Biochemist: The target is the ATP synthase epsilon chain from Mesomycoplasma: MKPIKIKIFDHNGIFYNQENSIVTLKTPNGYRGIQQGALPVISTLVPSLLYIGGQNDVDRKVFEISDGVLYADANEVQIFVSNIKVVTTSKAMFEQ

The starting nanobody, numbered sequentially, is: EVQLVESGGGLVQAGGSLRLSCVASGITLSNKLLAWYRQPPGNERDWVATIFRGFTLYADSVKGRFTVSRDNAKNTLYLQMNSLEPEDTATYYCWDLQSNIWGQGTLVTVSS

The two are predicted to dock like this:
């Protein structure tokens, strides 16, 4: 699976700047996954959990975010949120 | 060579309005992730507002009072500040988050 470049900005600047296979995030219309080759989209984000990596990835990252804005296209995802923090996730919670 | 220059600050009474400008040179502001931050006297910089490709997001403390906008023809970012309160007193900065370029700031003082 080709990776997509993911940048997340918060009030201090760049919070996350790495590639991964998928980012999963919540818009007003619900959760959606964004992978390489996505059609261009711009949307708001609602307060929610944001996931980097697939459900079965052992190194899946989970962030708790505030309201935000999303831009994505075939090759990149750019996100600004006013607040973000890392959520510690055990392997037992991998399906959430 | 790349510069962001803020202007429009000054002294205003509570309840008043100001419009801040941020003019860019050496870069084009269209489609960039741009923000306004402010630094109250003796405090850290706080986020105020962000504009990205026509979407805007505001800190709770300024929602409904402040409006961020961009004029691509003038290569200028604006912050319209209405219903100003003494707590809005700060040096206001514009920031291009993607290139990590800041302006020098413009002071806004709101008197009671």
């Amino acid at each position: 699976m080709k990776p997509i470049k993911i940048k997340i900005f918060d009030h201090n600047g760049i919070f996350y700047n790495q590639e991964n296979s998928i980012v999963t995030l919540k818009t007003p219309n619900g959760y959606r996954g964004i992978q390489q080759g996505a059609l261009p989209v711009i949307s708001t984000l609602v307060p929610s959990l944001l996931y980097i990596g697939g459900q079965n990835d052992v190194d899946r990252k989970v962030f708790e975010i505030s309201d935000g804005v999303l831009y994505a296209d075939a090759n990149e995802v750019q996100i600004f949120v006013s607040n973000i923090k890392v959520v510690t996730t055990s392997k037992a919670m991998f399906e959430q | 060579e790349v510069q962001l220059v803020e202007s429009g600050g000054g002294l205003v009474q509570a309840g008043g309005s100001l419009r801040l400008s941020c003019v860019a040179s050496g870069i084009t502001l269209s489609n960039k992730l741009l923000a306004w931050y402010r630094q109250p006297p003796g405090n850290e910089r706080d986020w105020v507002a962000t504009i990205f490709r026509g979407f805007t997001l505001y800190a709770d403390s300024v929602k409904g009072r402040f409006t961020v906008s961009r004029d691509n023809a003038k290569n200028t970012l604006y912050l319209q500040m209405n219903s100003l309160e003494p707590e809005d007193t700060a040096t206001y900065y514009c920031w291009d988050l993607q290139s990590n370029i800041w302006g020098q700031g413009t002071l806004v003082t709101v008197s009671s």

Structural biologist: All structures and binding outcomes here are predictions, with no affinity measurements behind them.

Biochemist: The first trial is L33I and F52K, or L33→I/F52→K. What do the original residues touch?

Structural biologist: The binder's L33, in CDR1, meets target F9 and F80; F52, in CDR2, meets target V69, Y71 and Q78. Computed binding drops sharply, with no reliable placement. Lysine's charge may suit that largely nonpolar patch poorly.

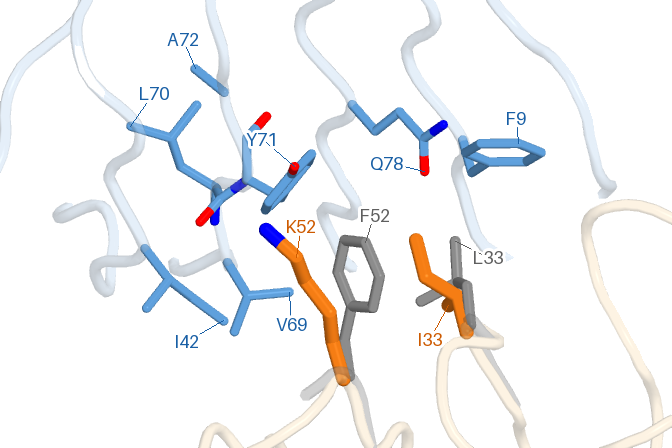
L33→I/F52→K overlaid on the parent's pose near target F9, V69 and Y71, with old side chains gray, new ones orange and target residues blue. In every panel, a dashed line is a polar contact in that particular model; the description keeps to bonds found in a majority of the models.

Biochemist: And L33→Y/F52→L/R53→Y?

Structural biologist: This also involves CDR2's R53, which rests against target I42 and Y71. The variant scores below the parent. Its pose is uncertain, so contacts cannot explain why.

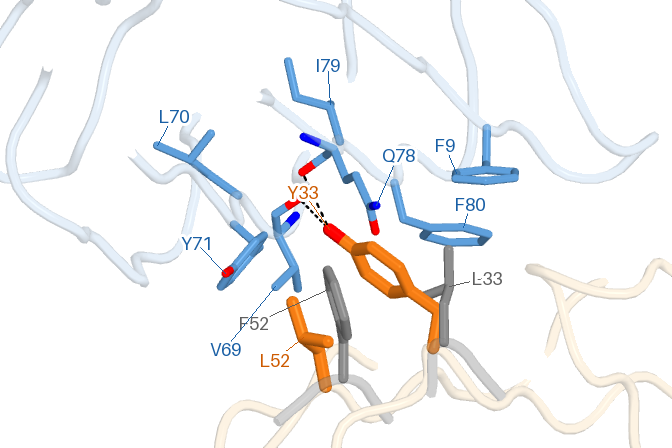
L33→Y/F52→L near target F9, Y71 and F80.

Biochemist: What about F52→S/F55→S?

Structural biologist: F55, also in CDR2, covers target I42, S43, T44 and V69. The pair is predicted to weaken binding greatly, and no clear pose emerges. Serines probably leave too little surface against the target's strands.

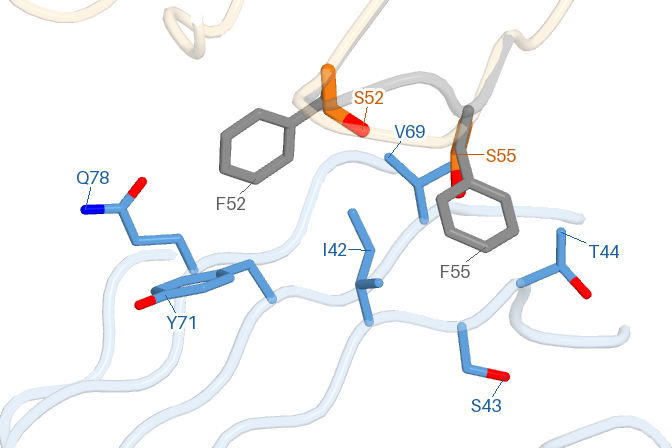
F52→S/F55→S overlaid on the parent's pose near target I42, V69 and Y71.

Biochemist: Next, F52→Q/R53→Y/L97→P?

Structural biologist: L97, in CDR3, touches target F9 and F80. Computed binding is essentially unchanged, and the parent stays. Q52 keeps target V69 and Y71, Y53 keeps I42 and Y71, and P97 keeps only F9. The binder's Y37 gains a hydrogen bond to the backbone of target D10, perhaps offsetting the losses. In this combination, position 52 tolerates losing its ring.

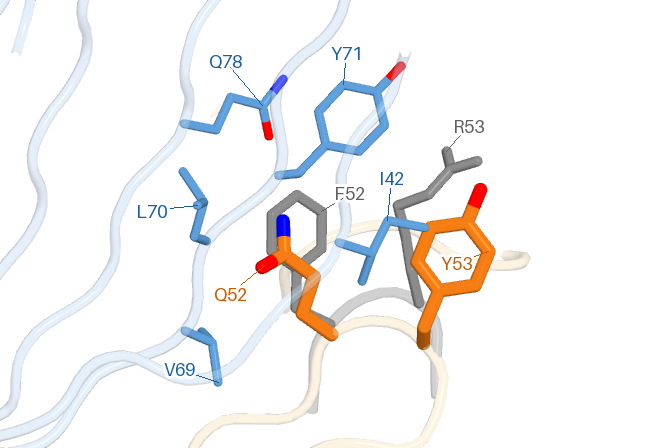
F52→Q/R53→Y near target I42, V69 and Y71.

Biochemist: How does F52→T/L57→Y/Q98→N fare?

Structural biologist: CDR2's L57 lies against target G68 and F80, while CDR3's Q98 hydrogen-bonds to target Q78. It scores far below the parent, without a dependable pose. Tyrosine might crowd the site, or asparagine fall short.

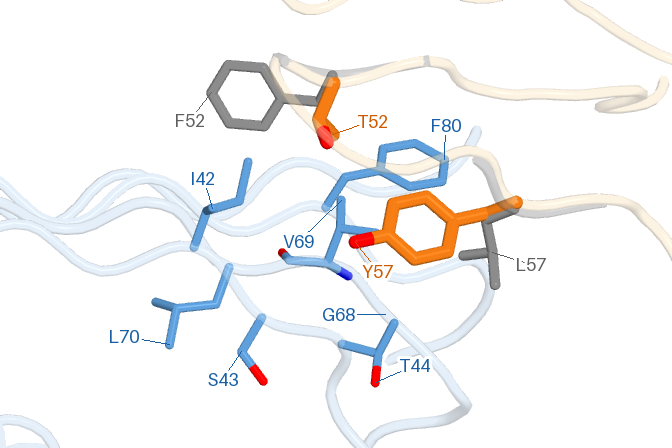
F52→T/L57→Y overlaid on the parent's pose near target G68, V69 and F80.

Biochemist: And T50→I/F52→T/F55→L?

Structural biologist: T50, in CDR2, touches target F80. Computed binding goes down steeply, and the placement is unresolved. Removing both phenylalanine rings may cost too much packing.

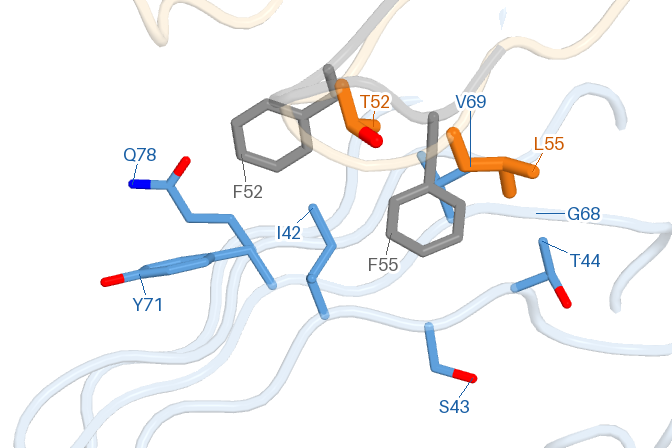
F52→T/F55→L overlaid on the parent's pose near target I42, V69 and Y71.

Biochemist: What of F52→Y/F55→W/Q98→L?

Structural biologist: These replace the rings flanking target V69 and the hydrogen-bond partner of target Q78. Together they are predicted to weaken binding considerably, with no trustworthy pose. Leucine cannot make that bond, and the larger rings might clash.

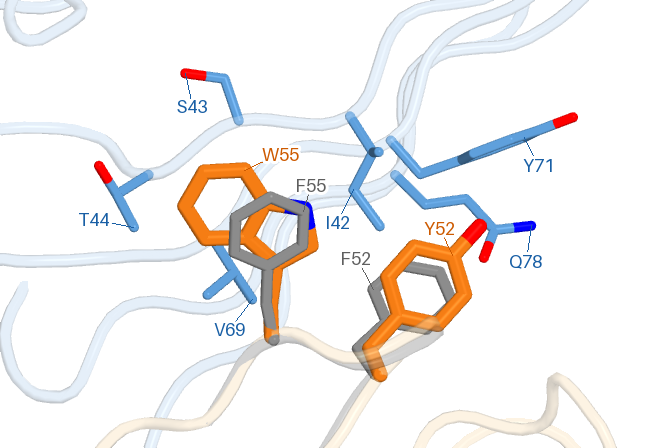
F52→Y/F55→W overlaid on the parent's pose near target I42, V69 and Y71.

Biochemist: Then L33→V/F52→I/F55→L?

Structural biologist: The originals span the target's face from F9 to I42. This scores well below the parent and has no settled pose. All three side chains stay hydrophobic but shrink, suggesting that greasiness alone is insufficient.

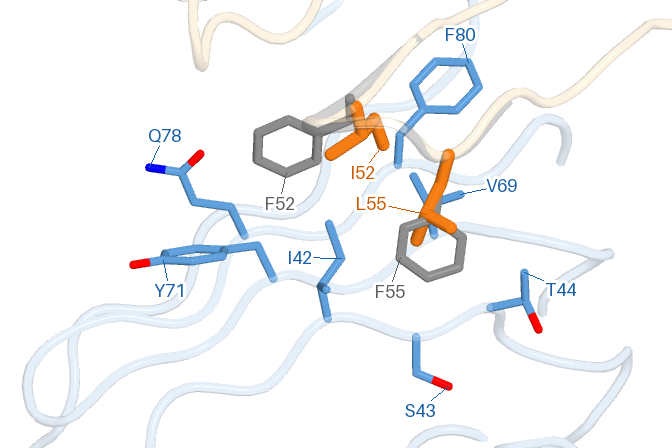
F52→I/F55→L overlaid on the parent's pose near target I42, V69 and F80.

Biochemist: What happens with F52→W/R53→L?

Structural biologist: Both original residues touch target Y71. Computed binding goes up substantially, making this the new parent. W52 keeps target V69, Y71 and Q78 and extends to I79 and F80, while L53 retains I42 and Y71. The broader indole probably fills the surface better, and leucine removes a charge beside nonpolar residues, but their contributions cannot be separated.

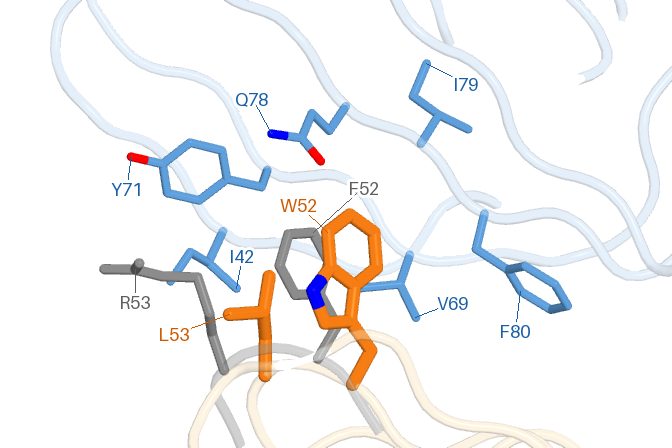
F52→W/R53→L near target I42, Y71, I79 and F80.

Biochemist: From that parent, W52→L/F55→T/L97→A?

Structural biologist: W52 holds that broad patch, F55 covers target I42 to T44 and V69, and L97 meets F9 and F80. The variant scores far below the parent. The pose shifts: L52 keeps only target V69 and Y71, T55 grazes I42 and V69, and A97 keeps F9. Shrinking all three plausibly leaves too little support.

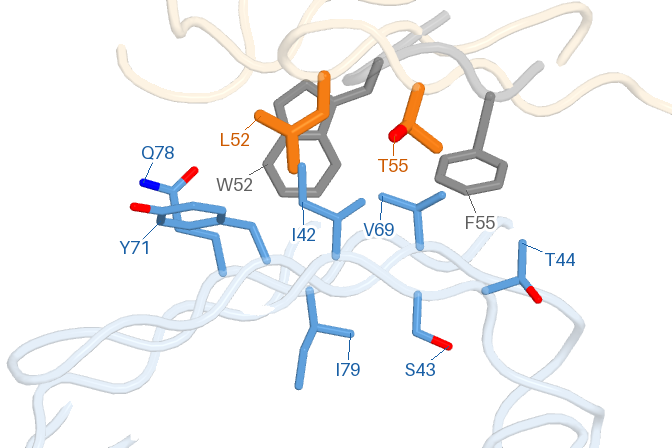
W52→L/F55→T near target I42, V69 and Y71.

Biochemist: How about L33→I/Q98→N?

Structural biologist: L33 contacts target F9 and F80; Q98 now touches F9 as well as bonding to Q78. This is predicted to weaken binding markedly. I33 keeps its partners, but N98 only brushes F9 and Q78. The shorter amide is the likelier cause, though isoleucine's branching could matter too.

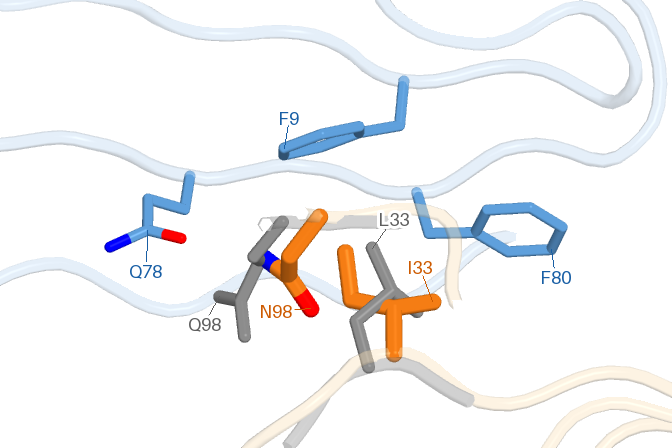
L33→I/Q98→N near target F9, Q78 and F80.

Biochemist: And W52→T/Q98→H?

Structural biologist: Both originals contact target Q78. Computed binding falls a long way, leaving the pose in doubt. Threonine probably cannot cover the indole's footprint; histidine's share is unknown.

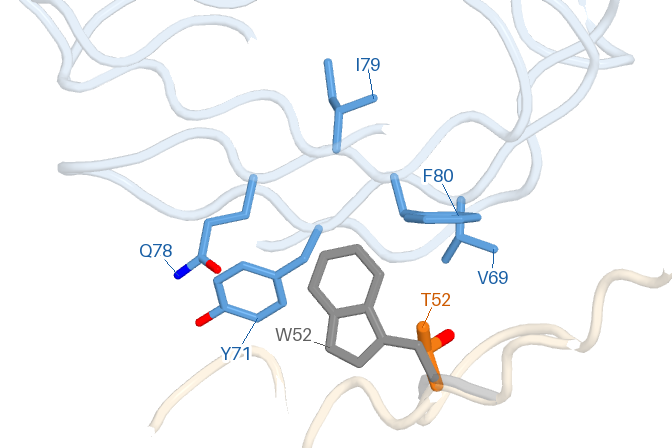
W52→T overlaid on the parent's pose near target V69, Y71 and F80.

Biochemist: What about F55→T/L57→I/L97→A?

Structural biologist: F55 lies over target I42 to T44 and V69, L57 against G68 and F80, and L97 against F9 and F80. The variant scores above the parent and takes its place. T55 keeps target I42 and V69, A97 keeps F9, and I57 adds T44, D67 and V69. The binder's Y37 loses its hydrogen bond to the backbone of target H11, while W95 gains contact with D10 and H11. Isoleucine may take up room that phenylalanine vacates. T55 and A97 also appeared in the weaker L52 variant, so their effect seems to depend on their neighbors.

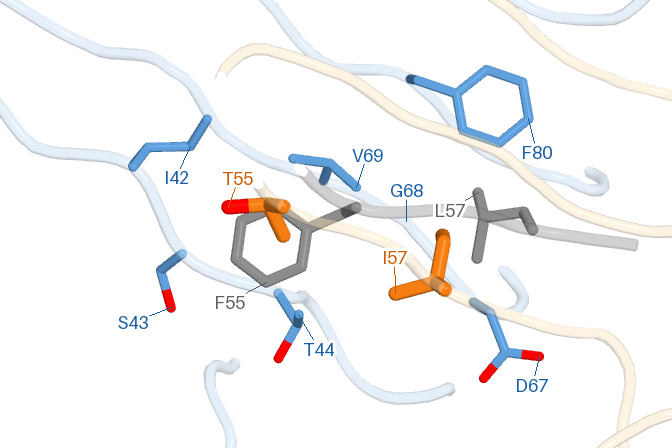
F55→T/L57→I near target T44, D67, V69 and F80.

Biochemist: Building on that, Y58→F/Q98→E?

Structural biologist: CDR2's Y58 has no lasting target contact, and Q98 now touches only target F9. Computed binding goes down heavily, with no convincing pose. A negative charge beside that ring may be unwelcome, or Y58's hydroxyl may support the binder's own structure.

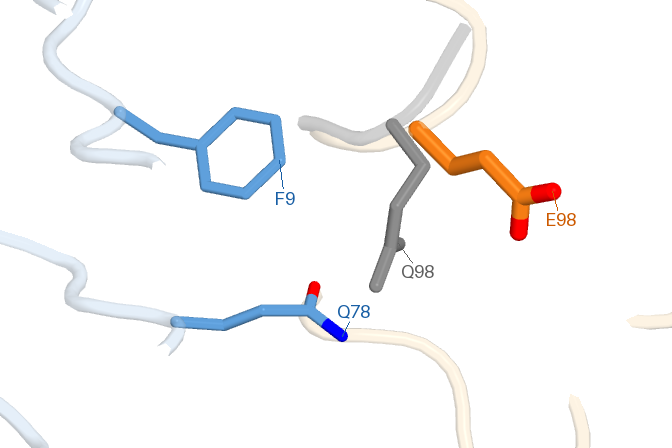
Q98→E overlaid on the parent's pose near target F9 and Q78.

Biochemist: And W52→F/T55→L/A97→V?

Structural biologist: Here W52 touches target V69, Y71, Q78 and I79, T55 touches I42 and V69, and A97 touches F9. The set is predicted to weaken binding. F52 loses target Q78 and I79, L55 trades V69 for S43 and T44, and V97 adds F80. The binder's D60 also comes near target D67. The smaller ring and that pairing of like charges may outweigh the gains.

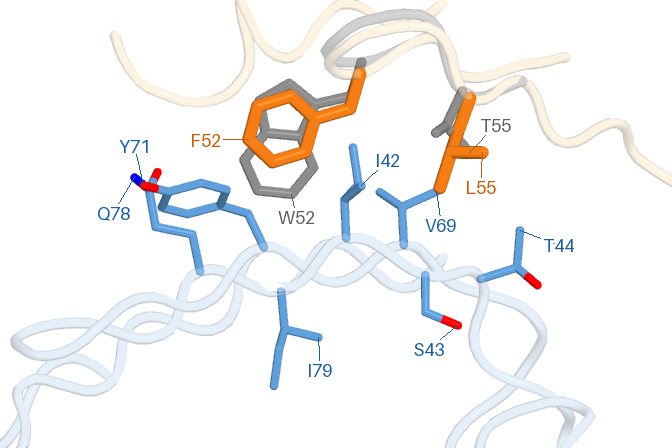
W52→F/T55→L near target I42, V69, Y71 and Q78.

Biochemist: What does I57→Y/W95→H do?

Structural biologist: I57 sits among target T44, D67, G68, V69 and F80; CDR3's W95 touches D10, H11 and F80. It scores far below the parent and cannot be placed reliably. Tyrosine may be too bulky, or histidine too small and polar.

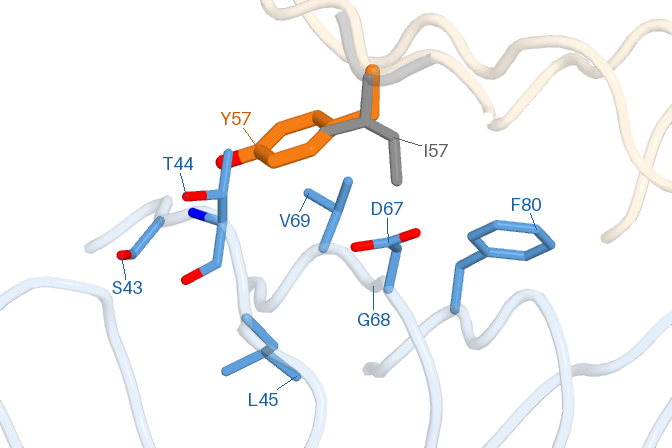
I57→Y overlaid on the parent's pose near target T44, G68 and F80.

Biochemist: And T50→A/N100→A?

Structural biologist: T50 meets target F80, while CDR3's N100 hydrogen-bonds to the backbone of target N12 and touches G13. Computed binding drops sharply, and the pose becomes uncertain. Alanine cannot supply that side-chain bond and offers F80 less surface; either loss could matter.

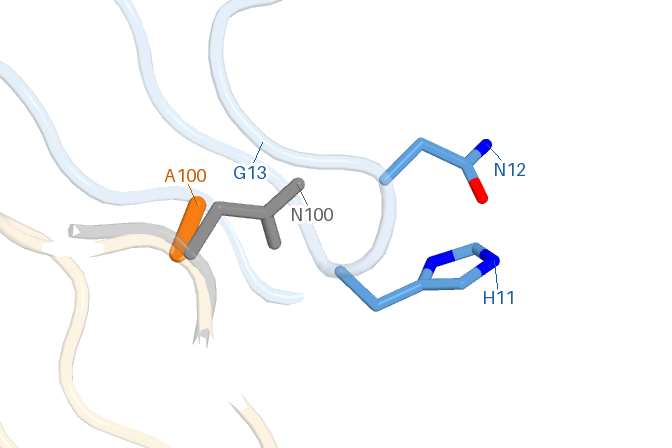
N100→A overlaid on the parent's pose near target H11, N12 and G13.

Biochemist: Which design comes out best overall?

Structural biologist: The one carrying F52→W/R53→L/F55→T/L57→I/L97→A. It scores far above the start, with a confidently predicted interface: EVQLVESGGGLVQAGGSLRLSCVASGITLSNKLLAWYRQPPGNERDWVATIWLGTTIYADSVKGRFTVSRDNAKNTLYLQMNSLEPEDTATYYCWDAQSNIWGQGTLVTVSS

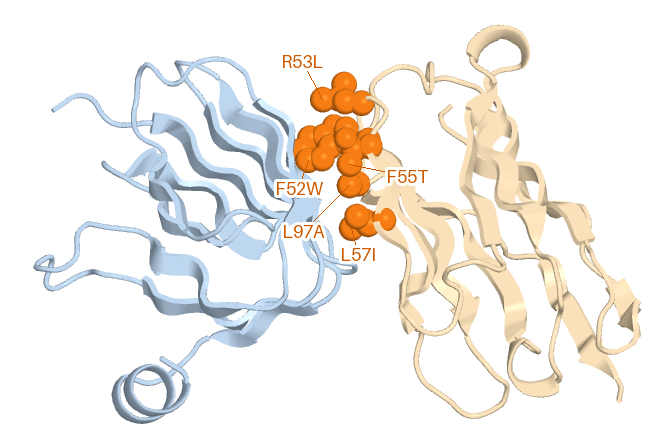
The final complex, with the target pale blue, the binder pale orange and side chains that differ from the start as orange spheres.

Biochemist: So what does this target want from a binder?

Structural biologist: The predictions favor broad, mostly nonpolar coverage of its strands. That means tryptophan at binder position 52 over target V69, Y71, Q78 and I79, leucine at 53 against I42 and Y71, and compact, branched isoleucine at 57 by G68. Binder L33, T50 and framework W47 surround target F80. In that setting, positions 55 and 97 can be small.

At the target's D10 to G13 loop, the favored design retains Y37, W95, W102 and the hydrogen-bonding N100. It also keeps glutamine at 98, beside target F9; every variant replacing it scores far lower.

The predictions discourage shrinking 52 and 55 together, tyrosine at 57, lysine at 52 and glutamate at 98. Since every trial combines replacements, these preferences for individual positions remain inferences.